Target, a hydrogenase maturation protease from Cyanophyceae: MSCNRFLVIGYGNPLRGDDGVGQSVAERVASWQLAGVRSLAVHQLTPELVMELAEAETVIFVDAWIGAFDLETAAIRLEILQRTTPDDPAGHAMDPRTLLVLTELLENHQPQAYQLLIPAQQFEFSEEFSALTQRGMEQALATLKQLFALDQIDFFLQSNQCIDQGRLL

Starting design, a 70-residue minibinder: RRRELTPTEERRLAARYLQALRLAEASAGDGERAYIEIFYFGDDDDDDSTPYAVRVRGPDTSAAYIFRLD

The site comprised a target strand running through Ile76 to Ile80, a helix bearing Gln139, Thr143, Lys145 and Gln146, and nearby Tyr114 and Leu150. The binder's first strand paired with the target strand, while its first helix lay against the target helix and adjoining nonpolar side chains. Below, residues numbered above 70 belong to the target, and the rest to the binder unless marked otherwise. All structures and binding effects described here were predicted, not measured.

The first mutant combined I36W, E37L, I38M and F39W, and predicted affinity fell sharply. No reliable binding mode emerged. Ile36 and Ile38 had paired with the target backbone at Leu78 and Ile76, and Glu37 had formed a salt bridge with Arg77. Added bulk and the lost charge may both have hurt.

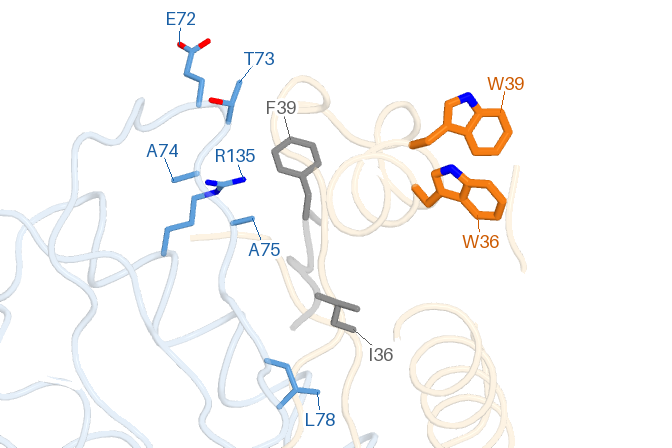
F39W and I36W overlaid on the earlier pose near target Thr73, Ala75 and Leu78, with old side chains gray, new ones orange and target residues blue. Dashes in these pictures mark polar contacts in a single prediction; the discussion ignores those that don't recur across predictions.

E10D with I38W was far inferior by the score, and its placement was uncertain. Aspartate preserved the charge that Glu10 had offered Lys145, so the likelier problem was a large indole where Ile38 had fitted against Ile76.

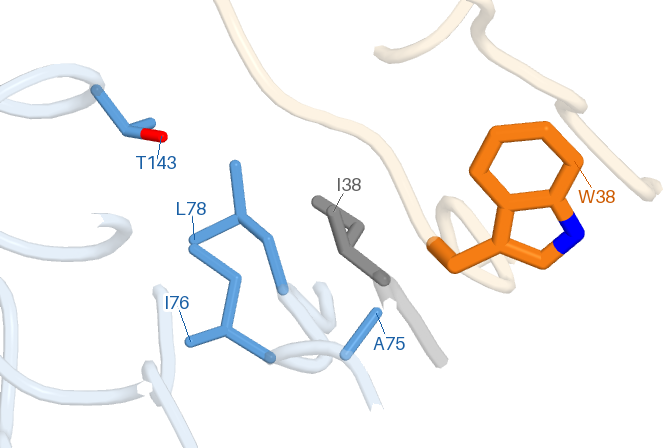
I38W beside target Ile76, Leu78 and Thr143.

L21M, I36D and Y40W together lowered predicted affinity steeply, leaving no dependable pose. Leu21 and Ile36 had both rested on Leu78, an unpromising neighbor for aspartate. Tryptophan also lacked the hydroxyl of Tyr40, which had hydrogen-bonded to Thr143.

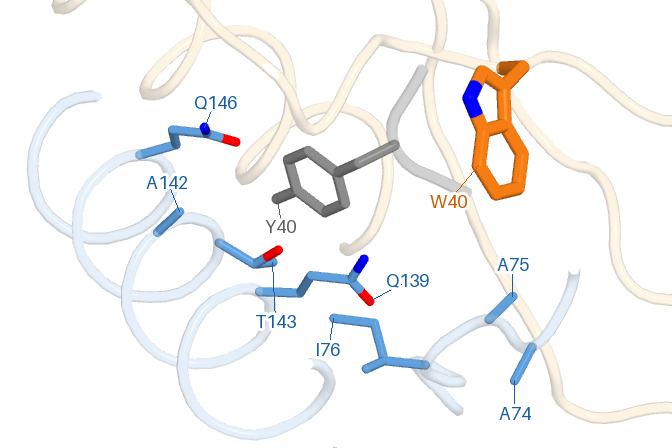
Y40W superimposed on the earlier pose near target Gln139, Ala142 and Thr143.

The mutant carrying L13W, Y35G and D43W was much inferior by the score and could not be placed with confidence. Leu13 had touched Gln146, while Asp43 had no stable partner. Glycine removed the ring lying over Arg77 and Glu79 and may have loosened the strand.

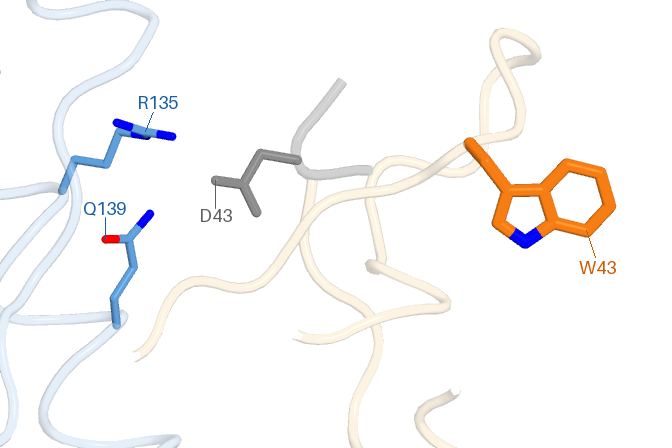
D43W overlaid on the earlier pose beside target Arg135 and Gln139.

With Y17I, F39L, Y40A and D70N, predicted affinity dropped heavily. The binder shifted, and the Glu10 salt bridge to Lys145 broke. Leu39 still met Ala75, but both tyrosines' hydrogen bonds to the target helix were gone, leaving Ile17 and Ala40 with only glancing contact. Position 70 stayed clear of the target.

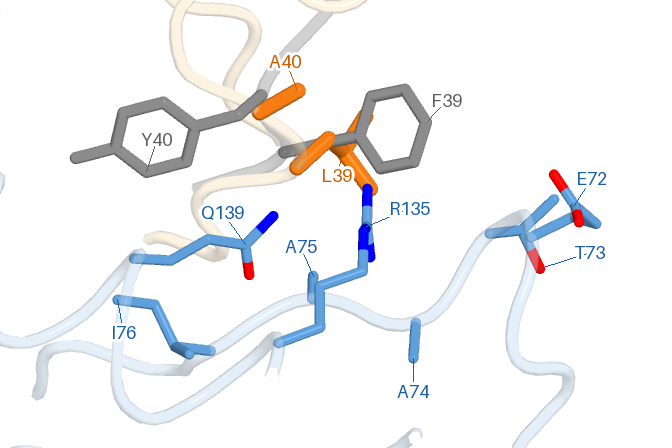
F39L and Y40A near target Ala75, Arg135 and Gln139.

E10L, E25Q and A34Y proved far inferior by the score, with no convincing pose. Leucine could not replace Glu10's salt bridge, Glu25 lost its charge beside Ile80, and tyrosine may have crowded the spot where Ala34 paired with the Ile80 backbone.

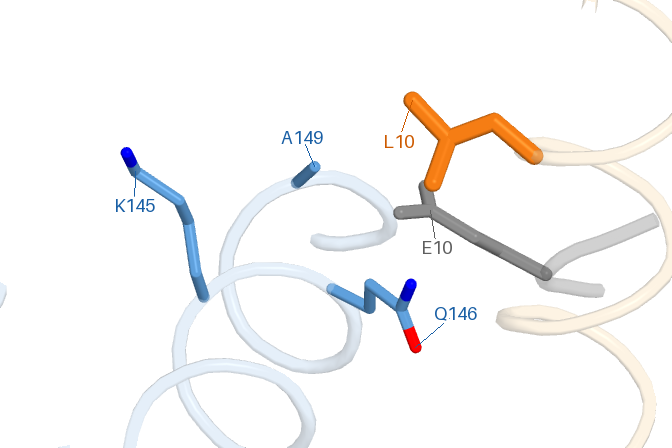
E10L beside target Lys145, Gln146 and Ala149.

Predicted affinity rose with E10D, Y35W, E37D and F39E, and this mutant became the current lead. The shorter Asp10 and Asp37 kept their salt bridges to Lys145 and Arg77. Trp35 covered Arg77 and Glu79 as tyrosine had, and Glu39 retained contact with Thr73 but not Ala75. Arg33 no longer sat near the like-charged Arg77, which perhaps helped, though no substitution could be credited alone.

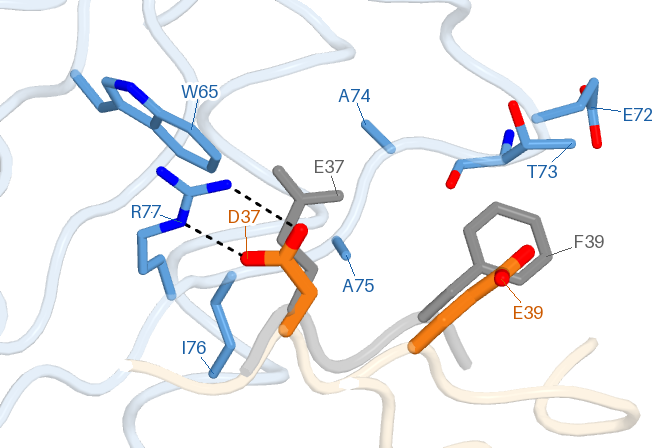
F39E and E37D near target Thr73, Ala75 and Arg77.

Against this lead, A15E, Y17K, Q19G and I38R produced a large fall in predicted affinity and no trustworthy complex. Ala15 had only brushed Leu150, and Gln19 had no steady contact. New charges near nonpolar surface, especially arginine at the strand pairing with Ile76, were plausible liabilities.

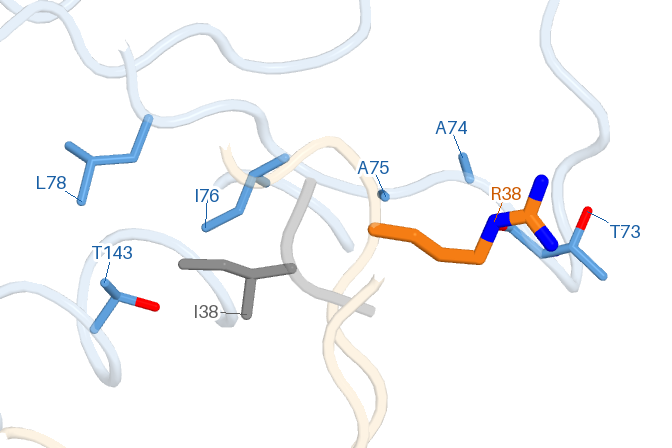
I38R laid onto the earlier pose near target Ile76, Leu78 and Thr143.

A14G with Y17I was superior by the score and took over as the current lead. Both smaller residues merely grazed the target, and Tyr17's hydrogen bond to Gln146 disappeared. Elsewhere, Glu4 gained a salt bridge to Lys145, Ala34 packed against Ile80, and Ile38 regained contact with Ile76. Trimming the helix face may have let the binder settle better. Y17I had also appeared in the weak Y40A mutant, so its companions evidently mattered.

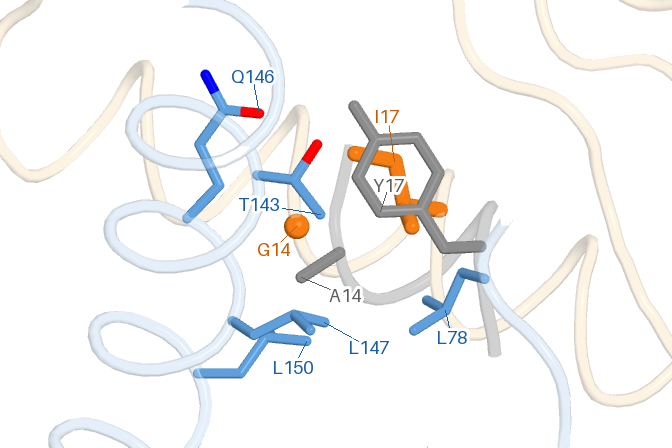
Y17I and A14G near target Leu78, Gln146, Leu147 and Leu150.

D10G, I36Q and E39R sent predicted affinity far down, and the pose became unreliable. Asp10 had touched Gln146, and Ile36 had paired with Leu78. Glu39 had by now formed a salt bridge with Arg135, so arginine there would be expected to repel its former partner.

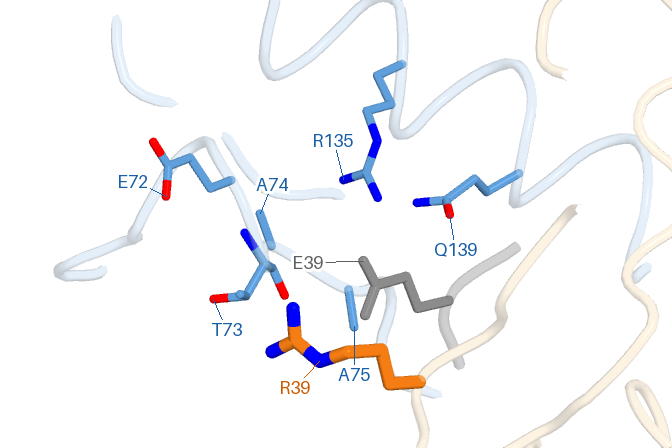
E39R overlaid on the earlier pose near target Thr73 and Arg135.

D10T plus R33A was inferior by the score. Thr10 still met Gln146 and also reached Ala149, but Ala33 gave up the salt bridge to Glu79. The link from Glu4 to Lys145 vanished too, suggesting that weaker charge pairing outweighed the added packing.

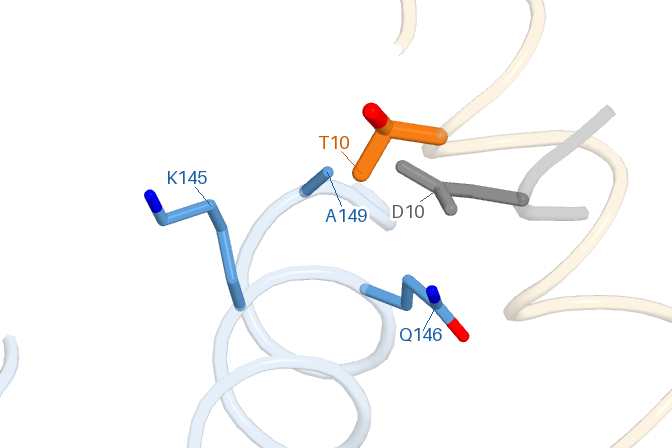
D10T beside target Lys145, Gln146 and Ala149.

For D10I, E39R, Y40P and P51I, predicted affinity fell a long way, without a credible pose. Pro51 had made no lasting contact. Besides the repeated charge reversal near Arg135, proline removed a backbone hydrogen-bond donor and the tyrosine side chain that had engaged Thr143 and Gln146.

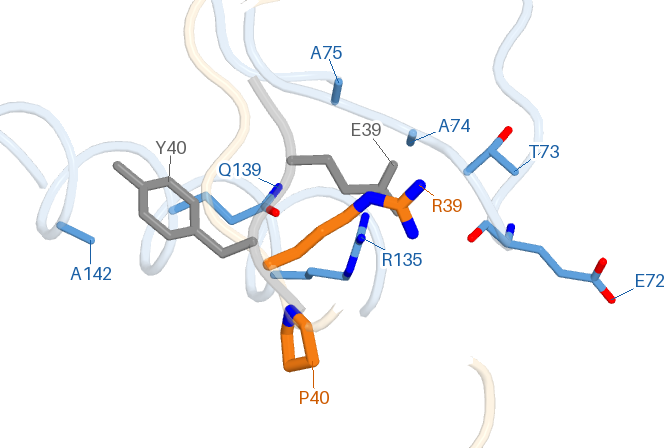
E39R and Y40P superimposed on the earlier pose near target Arg135, Gln139 and Ala142.

L13A, R33D, I38Y and Y40I gave a mutant far inferior by the score. Ala13 still touched Gln146, and Tyr38 gained a hydrogen bond to Thr143. However, Ile40 kept only a backbone bond to Gln139, and Asp33, although paired with Arg97, faced the like-charged Glu79. Those changes probably outweighed the gain.

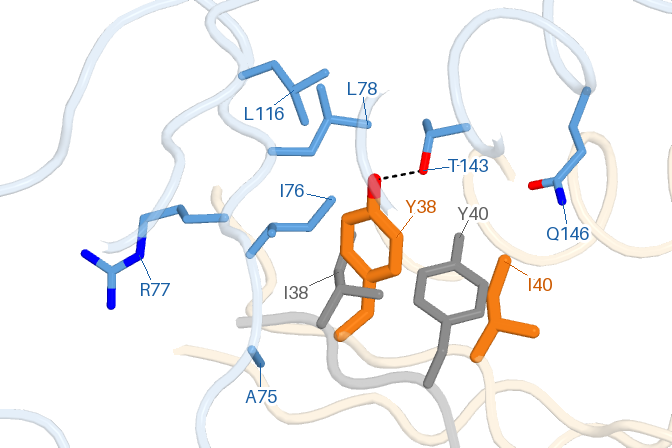
I38Y and Y40I near target Ile76, Leu78, Thr143 and Gln146.

Predicted affinity also declined steeply with D10Y, R22D, E25R and E39L. Tyr10 lay against Lys145 and Gln146, and Arg25 stayed on Ile80, but Asp22 lost arginine's light touch on Tyr114. Leu39 could not pair with Arg135, and Glu4 parted from Lys145, again suggesting a cost from lost salt bridges.

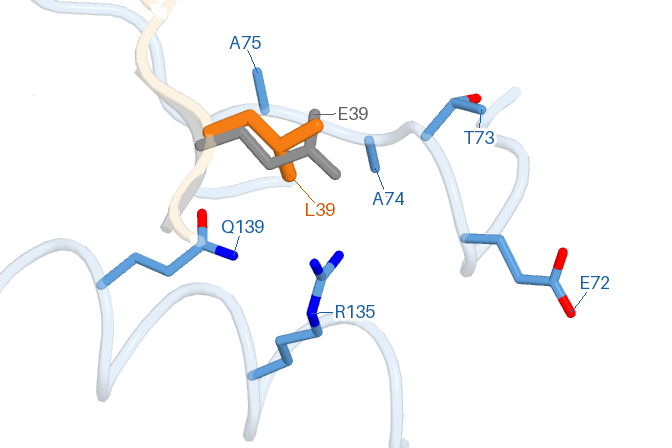
E39L near target Thr73, Ala75 and Arg135.

The D10E, L18I, R22E and I38F mutant was inferior by the score. Glu10 replaced Glu4 as the partner of Lys145, Ile18 traded Leu150 for Leu147, and Glu22 lost touch with the target. Phe38 reached Thr143, and Glu25 gained a salt bridge to Arg83. These contacts did not readily explain the decline.

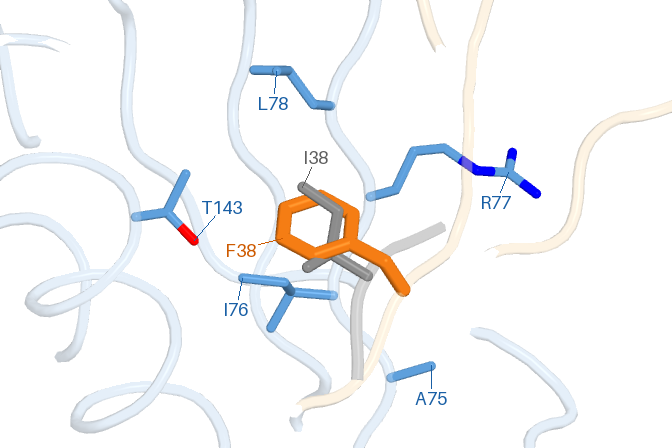
I38F beside target Ile76, Leu78 and Thr143.

E9Q, L13M and L18M raised predicted affinity, making this mutant the current lead. Gln9 had no steady contact, and Met13 met Gln146 as leucine had. Whereas Leu18 had packed only against Leu150, Met18 spanned Tyr114, Leu147 and Leu150, so its flexible, nonpolar chain plausibly suited that patch. Meanwhile, Asp43 replaced Glu39 as the salt-bridge partner of Arg135.

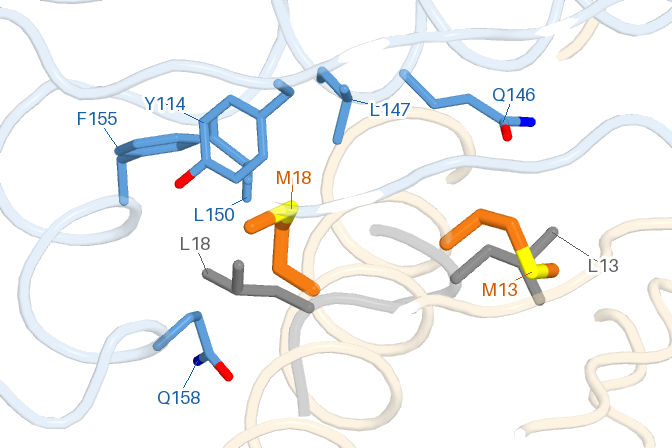
L18M and L13M near target Tyr114, Gln146, Leu147 and Leu150.

I38V, F41H and Y52T were together much inferior by the score. Val38 kept its backbone pairing but packed against Ile76 instead of Leu78, and His41 lost a faint contact with Arg135. Thr52 lacked Tyr52's hydrogen bond to Gln146, and the bonds from Asp10 to Gln146 and Asp43 to Arg135 also broke. Losing these polar links probably contributed.

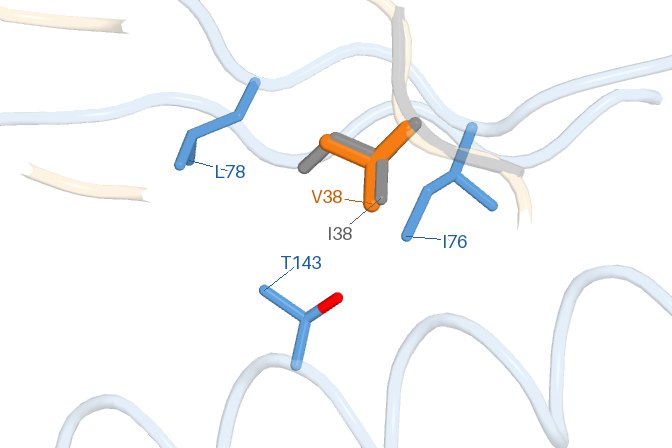
I38V beside target Ile76, Leu78 and Thr143.

D10I with D37E brought a large drop in predicted affinity. Glu37 preserved the Arg77 salt bridge, whereas Ile10 touched Gln146 without aspartate's hydrogen bond. Arg135 also switched from Asp43 back to Glu39. These modest changes did not fully account for so large a fall.

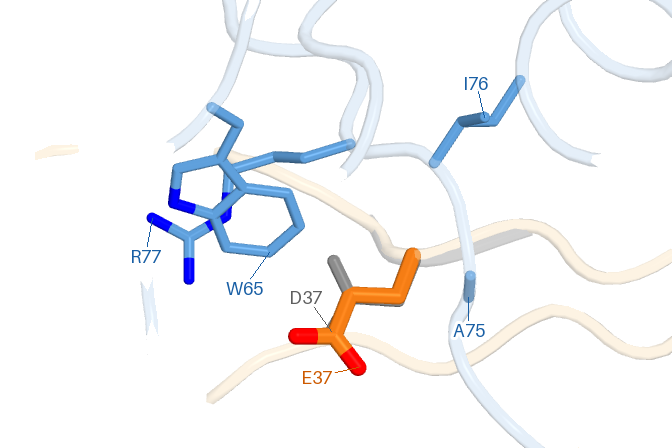
D37E near target Trp65 and Arg77.

The best design overall was therefore the methionine-bearing lead, far superior to the start by the score and with a confidently modelled interface. It carried E9Q, E10D, L13M, A14G, Y17I, L18M, Y35W, E37D and F39E.

Final sequence: RRRELTPTQDRRMGARIMQALRLAEASAGDGERAWIDIEYFGDDDDDDSTPYAVRVRGPDTSAAYIFRLD

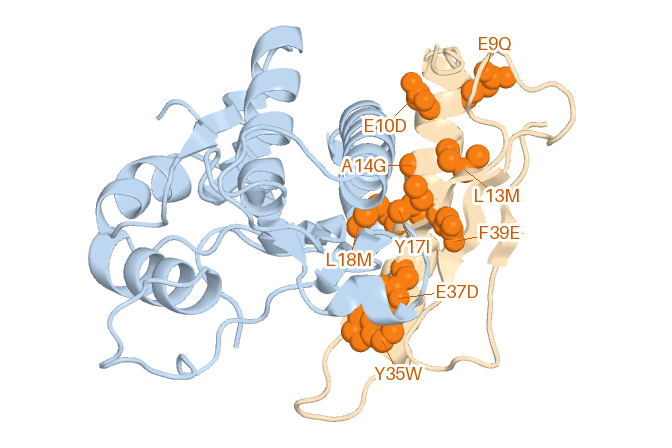
The whole final complex, with the target pale blue, the binder pale orange and side chains that differ from the start shown as orange spheres.

Because substitutions came in groups, preferences at single positions remained inferences. The predictions favored backbone pairing of binder residues 34, 36 and 38 with target Ile80, Leu78 and Ile76, with alanine at 34 and isoleucine at 36 and 38. They favored an aromatic ring at 35, an acid at 37 for Arg77, arginine at 33 for Glu79, and acids at 39 and 43 near Arg135. Against the target helix, they favored Tyr40 bonding to Thr143 and Gln146, supported at Gln146 by Asp10 and Tyr52. On the binder helix, they favored the compact pair Gly14 and Ile17, with nonpolar Met18 and Leu21 covering the patch around Tyr114. They argued against replacing Tyr40, putting bulky or polar side chains at 36 or 38, removing the acid at 10, or reversing the charges at 33 and 39.